Researcher: The starting design is a 64-residue minibinder: SNEATIRRIERALDAGVDSLETLIDMLTPLFAMRGNAEDLTPDQLRRVERLIATAEEQVERLQQ

Its target is an HTH hxlR-type domain-containing protein from Bacteroidota: MKDISHRSTCPVSFSLDFFGDKWTLLIVRDMILKGYTTFGDFQQSDEGIATNILTDRLKMLEKYGFVIKYPLAGKARTGYCLTEKGISLIPVVIELAIWGSDSECTEGTLNVAPKIEKGKDAYIQQLKKELTATLEAKKLLIAK

Structure prediction before any mutation:
């Protein structure tokens, strides 16, 4: 895995250096909106991410502190959950979903419109609290 | 409901839990309730905090 270098001081450009590919924000979306935790979960996403790309993106997300790994009970496998830094991406994912739903997207795929009916900010805060509780619990599986 | 969840976890811990996975599954909703303390009565908050302490102690014991 290569270190991320920055092309300019623009904060949009800085963000795209992490998330400007077709796959990274979909992995984050799956953690936020689908509750996915394992490599196998992410592989079953509708977009069909290749194994080598998924491996590389999860390593980047861990290296830069967006996710942590935790052991899965009774198996030699690893779960992933978002850290506080990763949870801060919830508004980014939600705004992308809203824009996509309003523009050309069909009404059937991962529709967030009913979820934000009572307020986008309230929905984002609900997701943050749920994922923060998940992170706090999963950290207990990681030996210190 | 919060009360139903609290009672379910109280009963489960009283009966005994010997699986890390089960303890972590109990802790997730407890942490969520503590993070929304304004939705809890004072009695419910006290019970949630006690359940968290008990479950965390059992997690540490099972990790020895």
């Amino acid at each position: 895995m290569k270190d991320i270098s920055h092309r300019s001081t623009c904060p949009v450009s800085f963000s795209l250096d992490f998330f400007g590919d077709k796959w990274t924000l979909l992995i984050v979306r799956d953690m936020i909106l689908k509750g996915y935790t394992t490599f196998g979960d992410f592989q079953q996403s509708d977009e069909g991410i290749a194994t080598n790309i998924l491996t590389d993106r999860l390593k980047m997300l861990e290296k830069y502190g967006f996710v942590i790994k935790y052991p899965l009970a009774g198996k030699a496998r690893t779960g992933y959950c978002l850290t506080e830094k990763g949870i801060s991406l919830i508004p980014v994912v939600i705004e992308l979903a809203i824009w996509g739903s309003d523009s050309e997207c069909t009404e059937g795929t991962l529709n967030v419109a009913p979820k934000i009916e009572k307020g986008k900010d309230a929905y984002i805060q609900q997701l943050k609290k749920e994922l923060t509780a998940t992170l706090e619990a999963k950290k207990l599986l990681i030996a210190k | 409901s919060n009360e139903a969840t609290i009672r379910r976890i109280e009963r489960a811990l009283d009966a005994g839990v010997d699986s890390l996975e089960t303890l972590i599954d109990m802790l997730t909703p407890l942490f969520a309730m503590r993070g929304n303390a304004e939705d809890l009565t004072p009695d419910q908050l006290r019970r949630v905090e006690r359940l968290i302490a008990t479950a965390e102690e059992q997690v540490e014991r099972l990790q020895q």

How does the binder sit?

Modeller: Its second helix lies along a target helix. All structures and binding effects here are computed, with no experimental measurement behind them. Residues numbered above 64 are the target's; the rest are the binder's.

L20 rests on L141, I24 on A137, L140 and L141, and F31 on A133, E136, A137 and L140. Around this largely nonpolar strip, R34 forms a salt bridge with E136. In the following loop, N36 hydrogen-bonds to K129 and E38 pairs with its charge. Q63, in helix 3, hydrogen-bonds to the backbone of L140.

Researcher: What happens with I24L and L27V, both in helix 2?

Modeller: The calculation disfavors the pair. L24 keeps the isoleucine's partners, and V27, like the leucine, only grazes A137 and L140. T28 gains packing on A133, and E56 and V59 on L140, but the E38 salt bridge and Q63 hydrogen bond disappear. Those losses may outweigh the gains, so the start remains the working design.

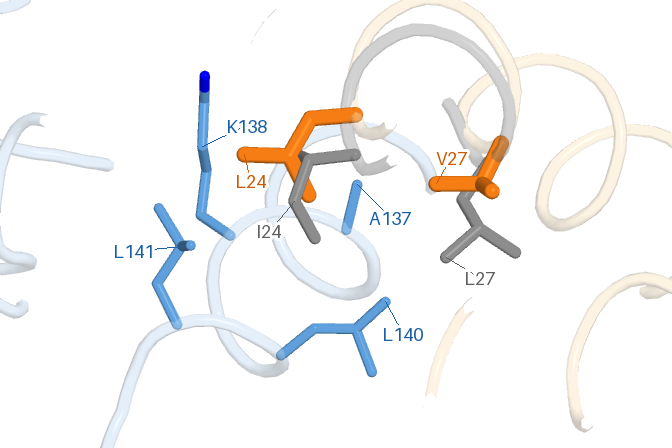
I24L and L27V near target A137, K138, L140 and L141, with old side chains gray, new ones orange and target residues blue. In every panel, a dashed line is a polar contact in that particular model; the text goes by what most predictions agree on, which may be fewer bonds.

Researcher: And G35A, at the end of that helix?

Modeller: It is predicted to be harmless, with no clear benefit. Glycine only brushes K129, whereas alanine packs against it and makes a backbone hydrogen bond. Despite the closer fit, it is not kept.

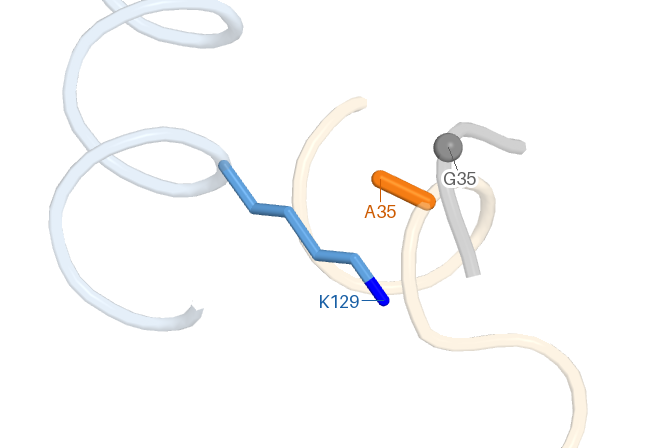
G35A beside target K129.

Researcher: What about E38Q in the loop?

Modeller: The calculation is indifferent. Neutral glutamine gives up the salt bridge and hardly reaches K129, suggesting that this charge pair is dispensable. E38 stays.

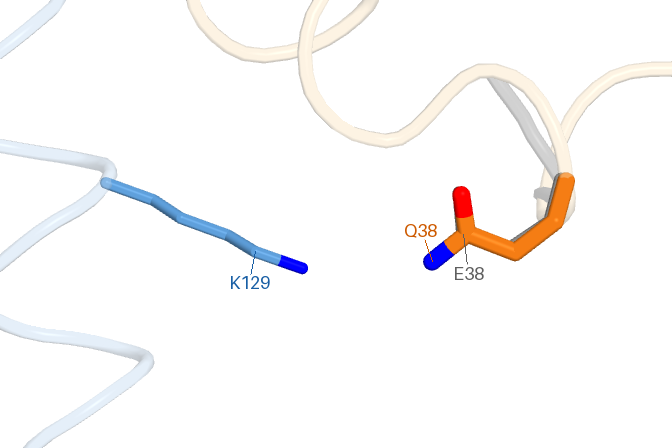
E38Q beside target K129.

Researcher: How does A32D in helix 2 fare?

Modeller: That is predicted to be harmful and is dropped. Alanine lightly touches A133, while the aspartate variant has no reliable placement. A carboxylate may be poorly suited to that small nonpolar neighbor.

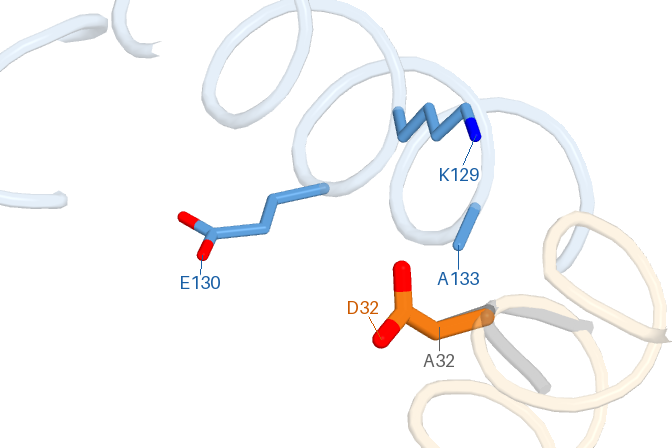
A32D with target K129, E130 and A133.

Researcher: And E56D, in helix 3?

Modeller: The calculation strongly disfavors it, so it is discarded. Glutamate skims L140; with aspartate, the binding mode is uncertain. The shorter side chain keeps the charge and is less suited to helices, which may contribute.

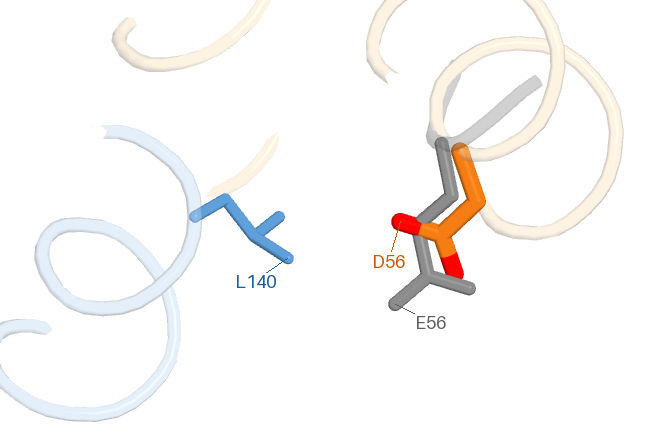
E56D near target L140.

Researcher: What about E56K?

Modeller: This mutation is predicted to be helpful and enters the working design. Lysine turns the glancing contact with L140 into packing, plausibly because its long hydrocarbon stem can lie against leucine with the charge exposed.

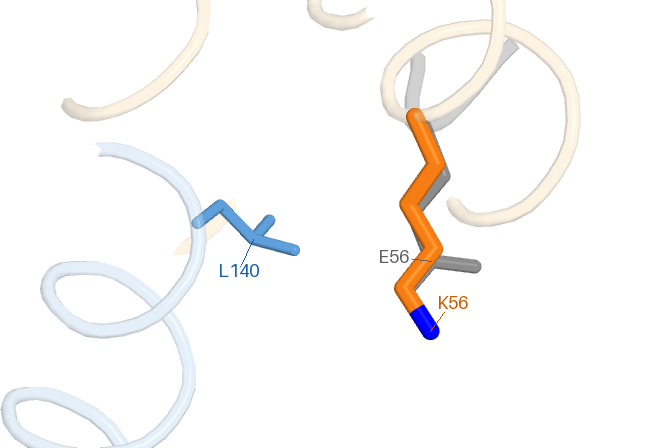
E56K near target L140.

Researcher: What does P29I do within helix 2?

Modeller: It is favored by the calculation and carried forward. Neither residue steadily contacts the target, so the benefit is presumably indirect: proline interrupts helical hydrogen bonding, and isoleucine can restore it. In this model L20 packs on L141 and the G35 backbone hydrogen-bonds to K129, while packing lapses between N36 and K129 and between K56 and L140.

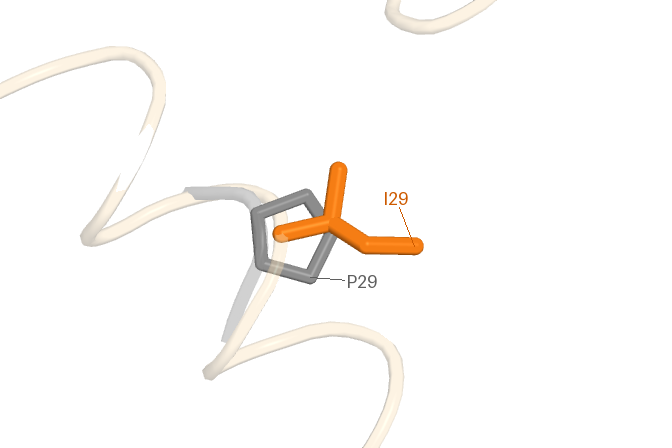
P29I, with no target residue near enough to draw.

Researcher: Suppose helix 2 takes L27Q and F31L.

Modeller: Together they are predicted to be very harmful and are rejected. The variant cannot be placed with confidence. Making L27 polar beside A137 and L140 could matter, as could removing the ring that spans A133 to L140; this step cannot separate them.

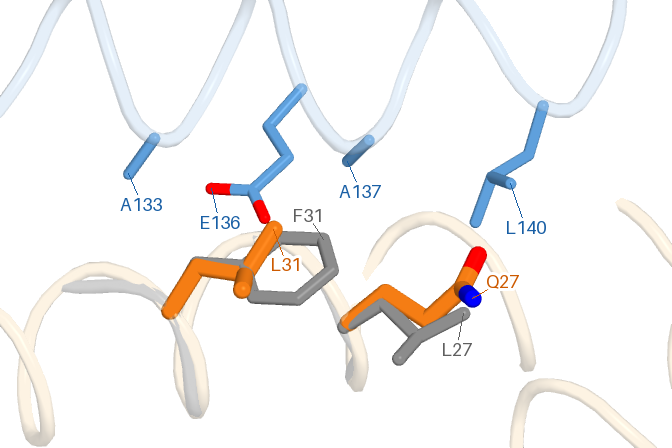
L27Q and F31L overlaid on the earlier design's pose, with target A133, E136, A137 and L140.

Researcher: And F31Y with Q63N?

Modeller: The calculation disfavors this combination, leaving the working design unchanged. Tyrosine retains A133, E136 and A137 but loses L140, and the shorter asparagine loses the hydrogen bond to L140's backbone. K56 packs on L140 again, apparently without compensating.

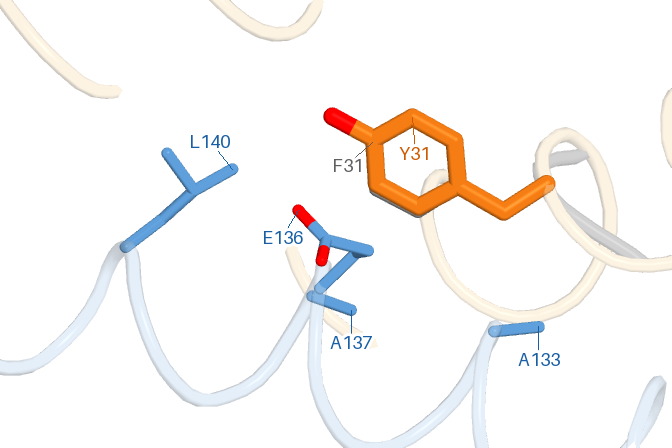
F31Y with target A133, E136, A137 and L140.

Researcher: What about R34S and N36L, where helix 2 meets the loop?

Modeller: Predicted to be very harmful, they are set aside. Serine loses the salt bridge to E136, and leucine packs on K129 but cannot replace asparagine's hydrogen bond. F31 also slips off L140. These charged target residues seem to prefer polar partners, though either mutation could dominate.

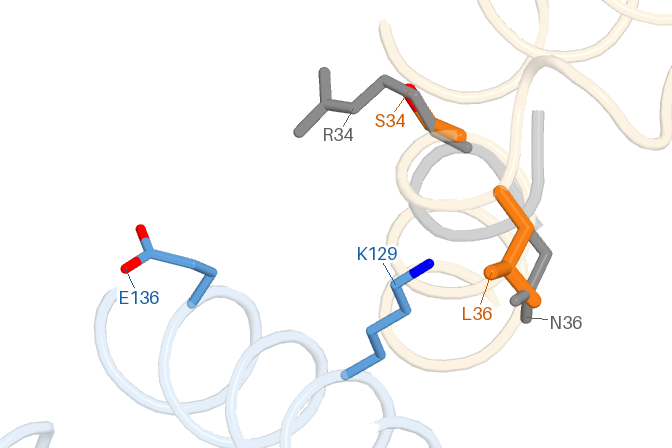
R34S and N36L with target K129 and E136.

Researcher: How about F31W alone?

Modeller: It is strongly disfavored by the calculation, and F31 stays. Phenylalanine's broad packing gives way to an uncertain placement, perhaps because the larger ring system cannot fit against A133 and A137.

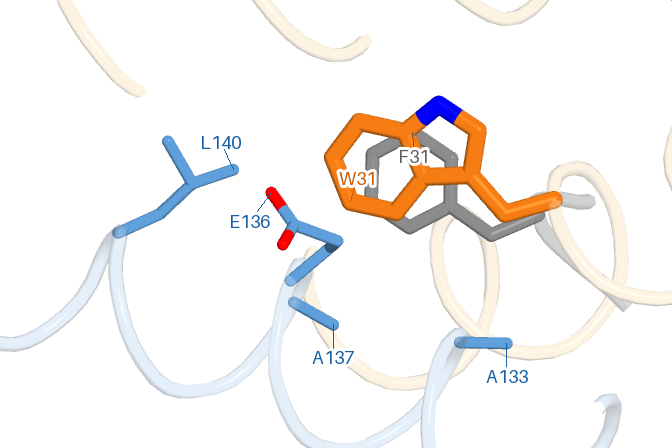
F31W with target A133, E136, A137 and L140.

Researcher: What if T28I accompanies G35A in helix 2?

Modeller: The calculation favors them, and both join the working design. Threonine only skirts A133, T134 and A137, whereas the larger, nonpolar isoleucine packs on T134 and A137. A35 keeps the backbone bond to K129 and adds packing. I24 gains K138, while it and F31 lose L140. G35A was neutral earlier, which points toward T28I, but that was in a different background.

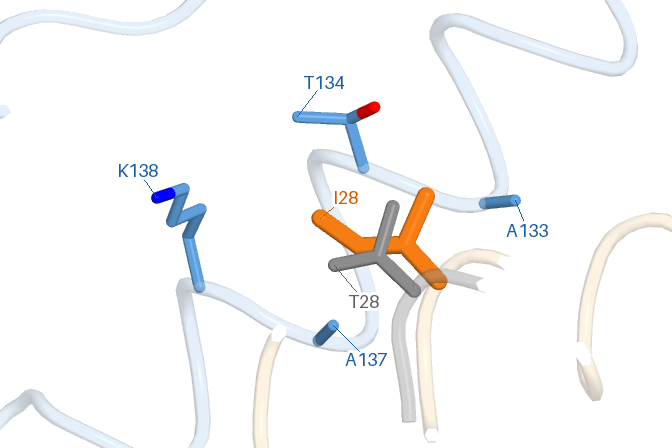
T28I with target A133, T134, A137 and K138.

Researcher: And E21D, early in helix 2?

Modeller: It is predicted to be harmless but no improvement, so E21 remains. Both acids merely brush A73 in a target loop, leaving little to gain or lose.

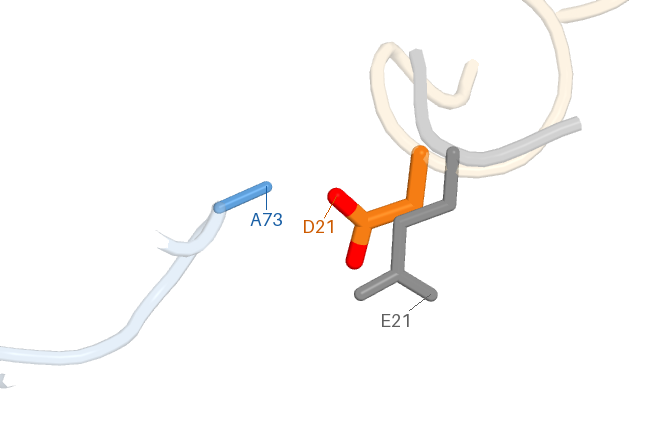
E21D near target A73.

Researcher: What about E21V with F31L?

Modeller: This step is disfavored by the calculation and not adopted. Valine still grazes A73, leucine keeps phenylalanine's partners, and K56 gains a salt bridge to E136. The contacts don't explain the decline, although leucine offers less packing surface.

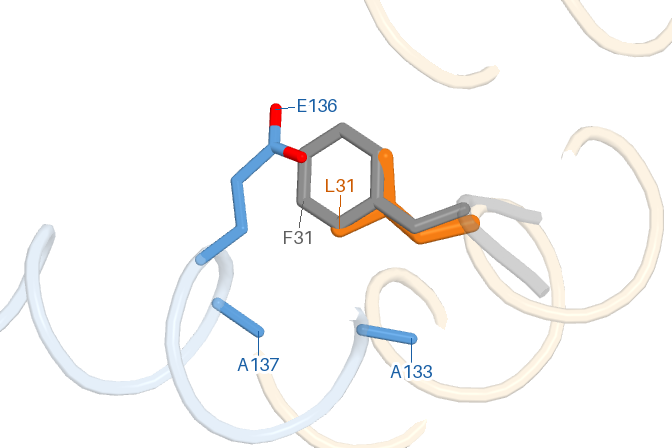
F31L with target A133, E136 and A137.

Researcher: How do A35R and K56Y fare?

Modeller: They are predicted to be very harmful and are left out. Previously A35 fits against K129 and K56 lightly touches L140; now no dependable pose emerges. Arginine might crowd or repel K129, but the bulky tyrosine could also be responsible.

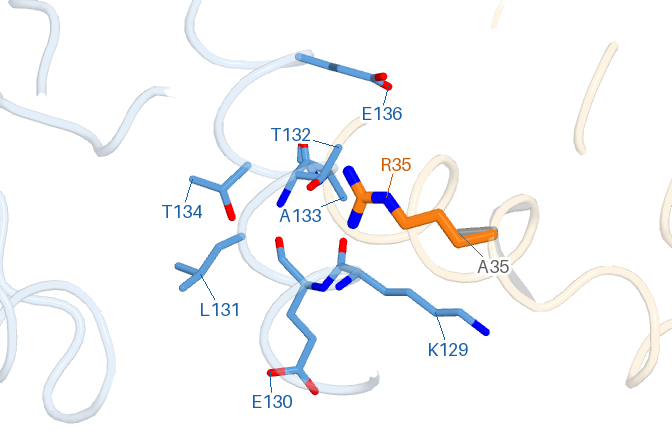
A35R overlaid on the earlier design's pose, with target residues including K129, A133 and E136.

Researcher: And L27K by itself?

Modeller: The calculation strongly disfavors it, so L27 stays. Leucine has only slight contact with A137 and L140, yet lysine leaves the placement unresolved. Leucine may support the binder's own fold, or a charge may be unwelcome beside that nonpolar patch.

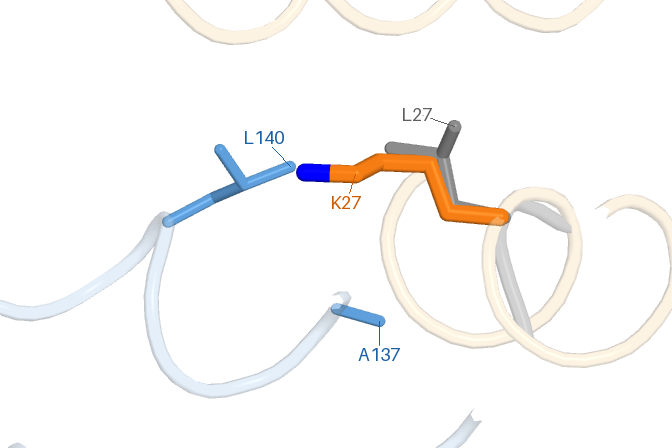
L27K overlaid on the earlier design's pose, with target A137 and L140.

Researcher: What about I28Q with F31I?

Modeller: The pair is predicted to be harmful and is not kept. Glutamine still packs on T134 and A137 and adds a hydrogen bond to K138, but I31 loses A137. I24 regains L140 and K56 pairs with E136. The new contacts may not repay the reduced nonpolar surface at 28 and 31.

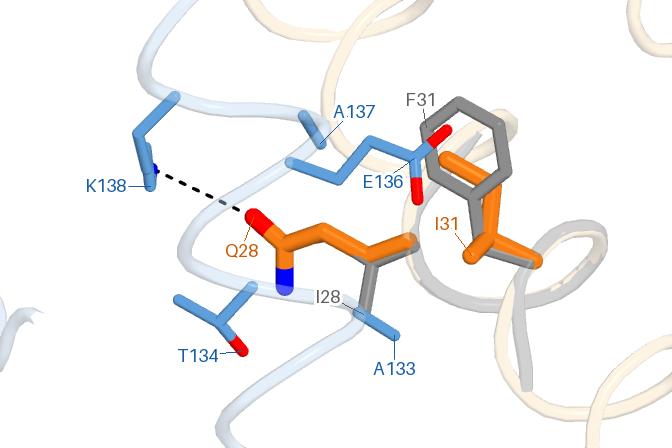
I28Q and F31I with target A133, T134, E136, A137 and K138.

Researcher: Which design comes out best overall?

Modeller: The one carrying T28I, P29I, G35A and E56K, which is strongly favored over the start and has a confidently predicted interface: SNEATIRRIERALDAGVDSLETLIDMLIILFAMRANAEDLTPDQLRRVERLIATAKEQVERLQQ

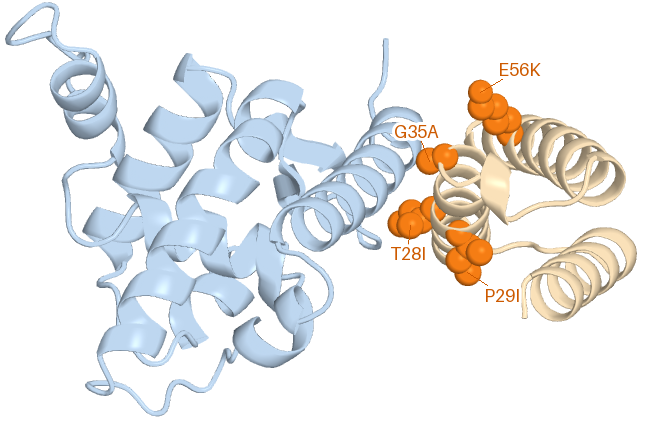
The final complex, with the target pale blue, the binder pale orange and side chains that differ from the start as orange spheres.

Researcher: So what does this target want from a binder?

Modeller: The predictions favor a proline-free stretch of helix presenting nonpolar side chains: L20 against L141, I24 against A137, K138 and L141, I28 against T134 and A137, and F31 against A133, E136 and A137. Every variant replacing F31 fares worse, although only tryptophan is tested alone.

Around that strip, they favor a small residue at 35, hydrogen bonds from N36 to K129 and from Q63 to L140's backbone, and lysine over an acid at 56. R34 is worth retaining, though its evidence is shared with N36 and its salt bridge is not among the final contacts. The charge at 38 appears optional, and either acid serves at 21. The predictions argue against lysine at 27, tryptophan at 31 and aspartate at 32 or 56.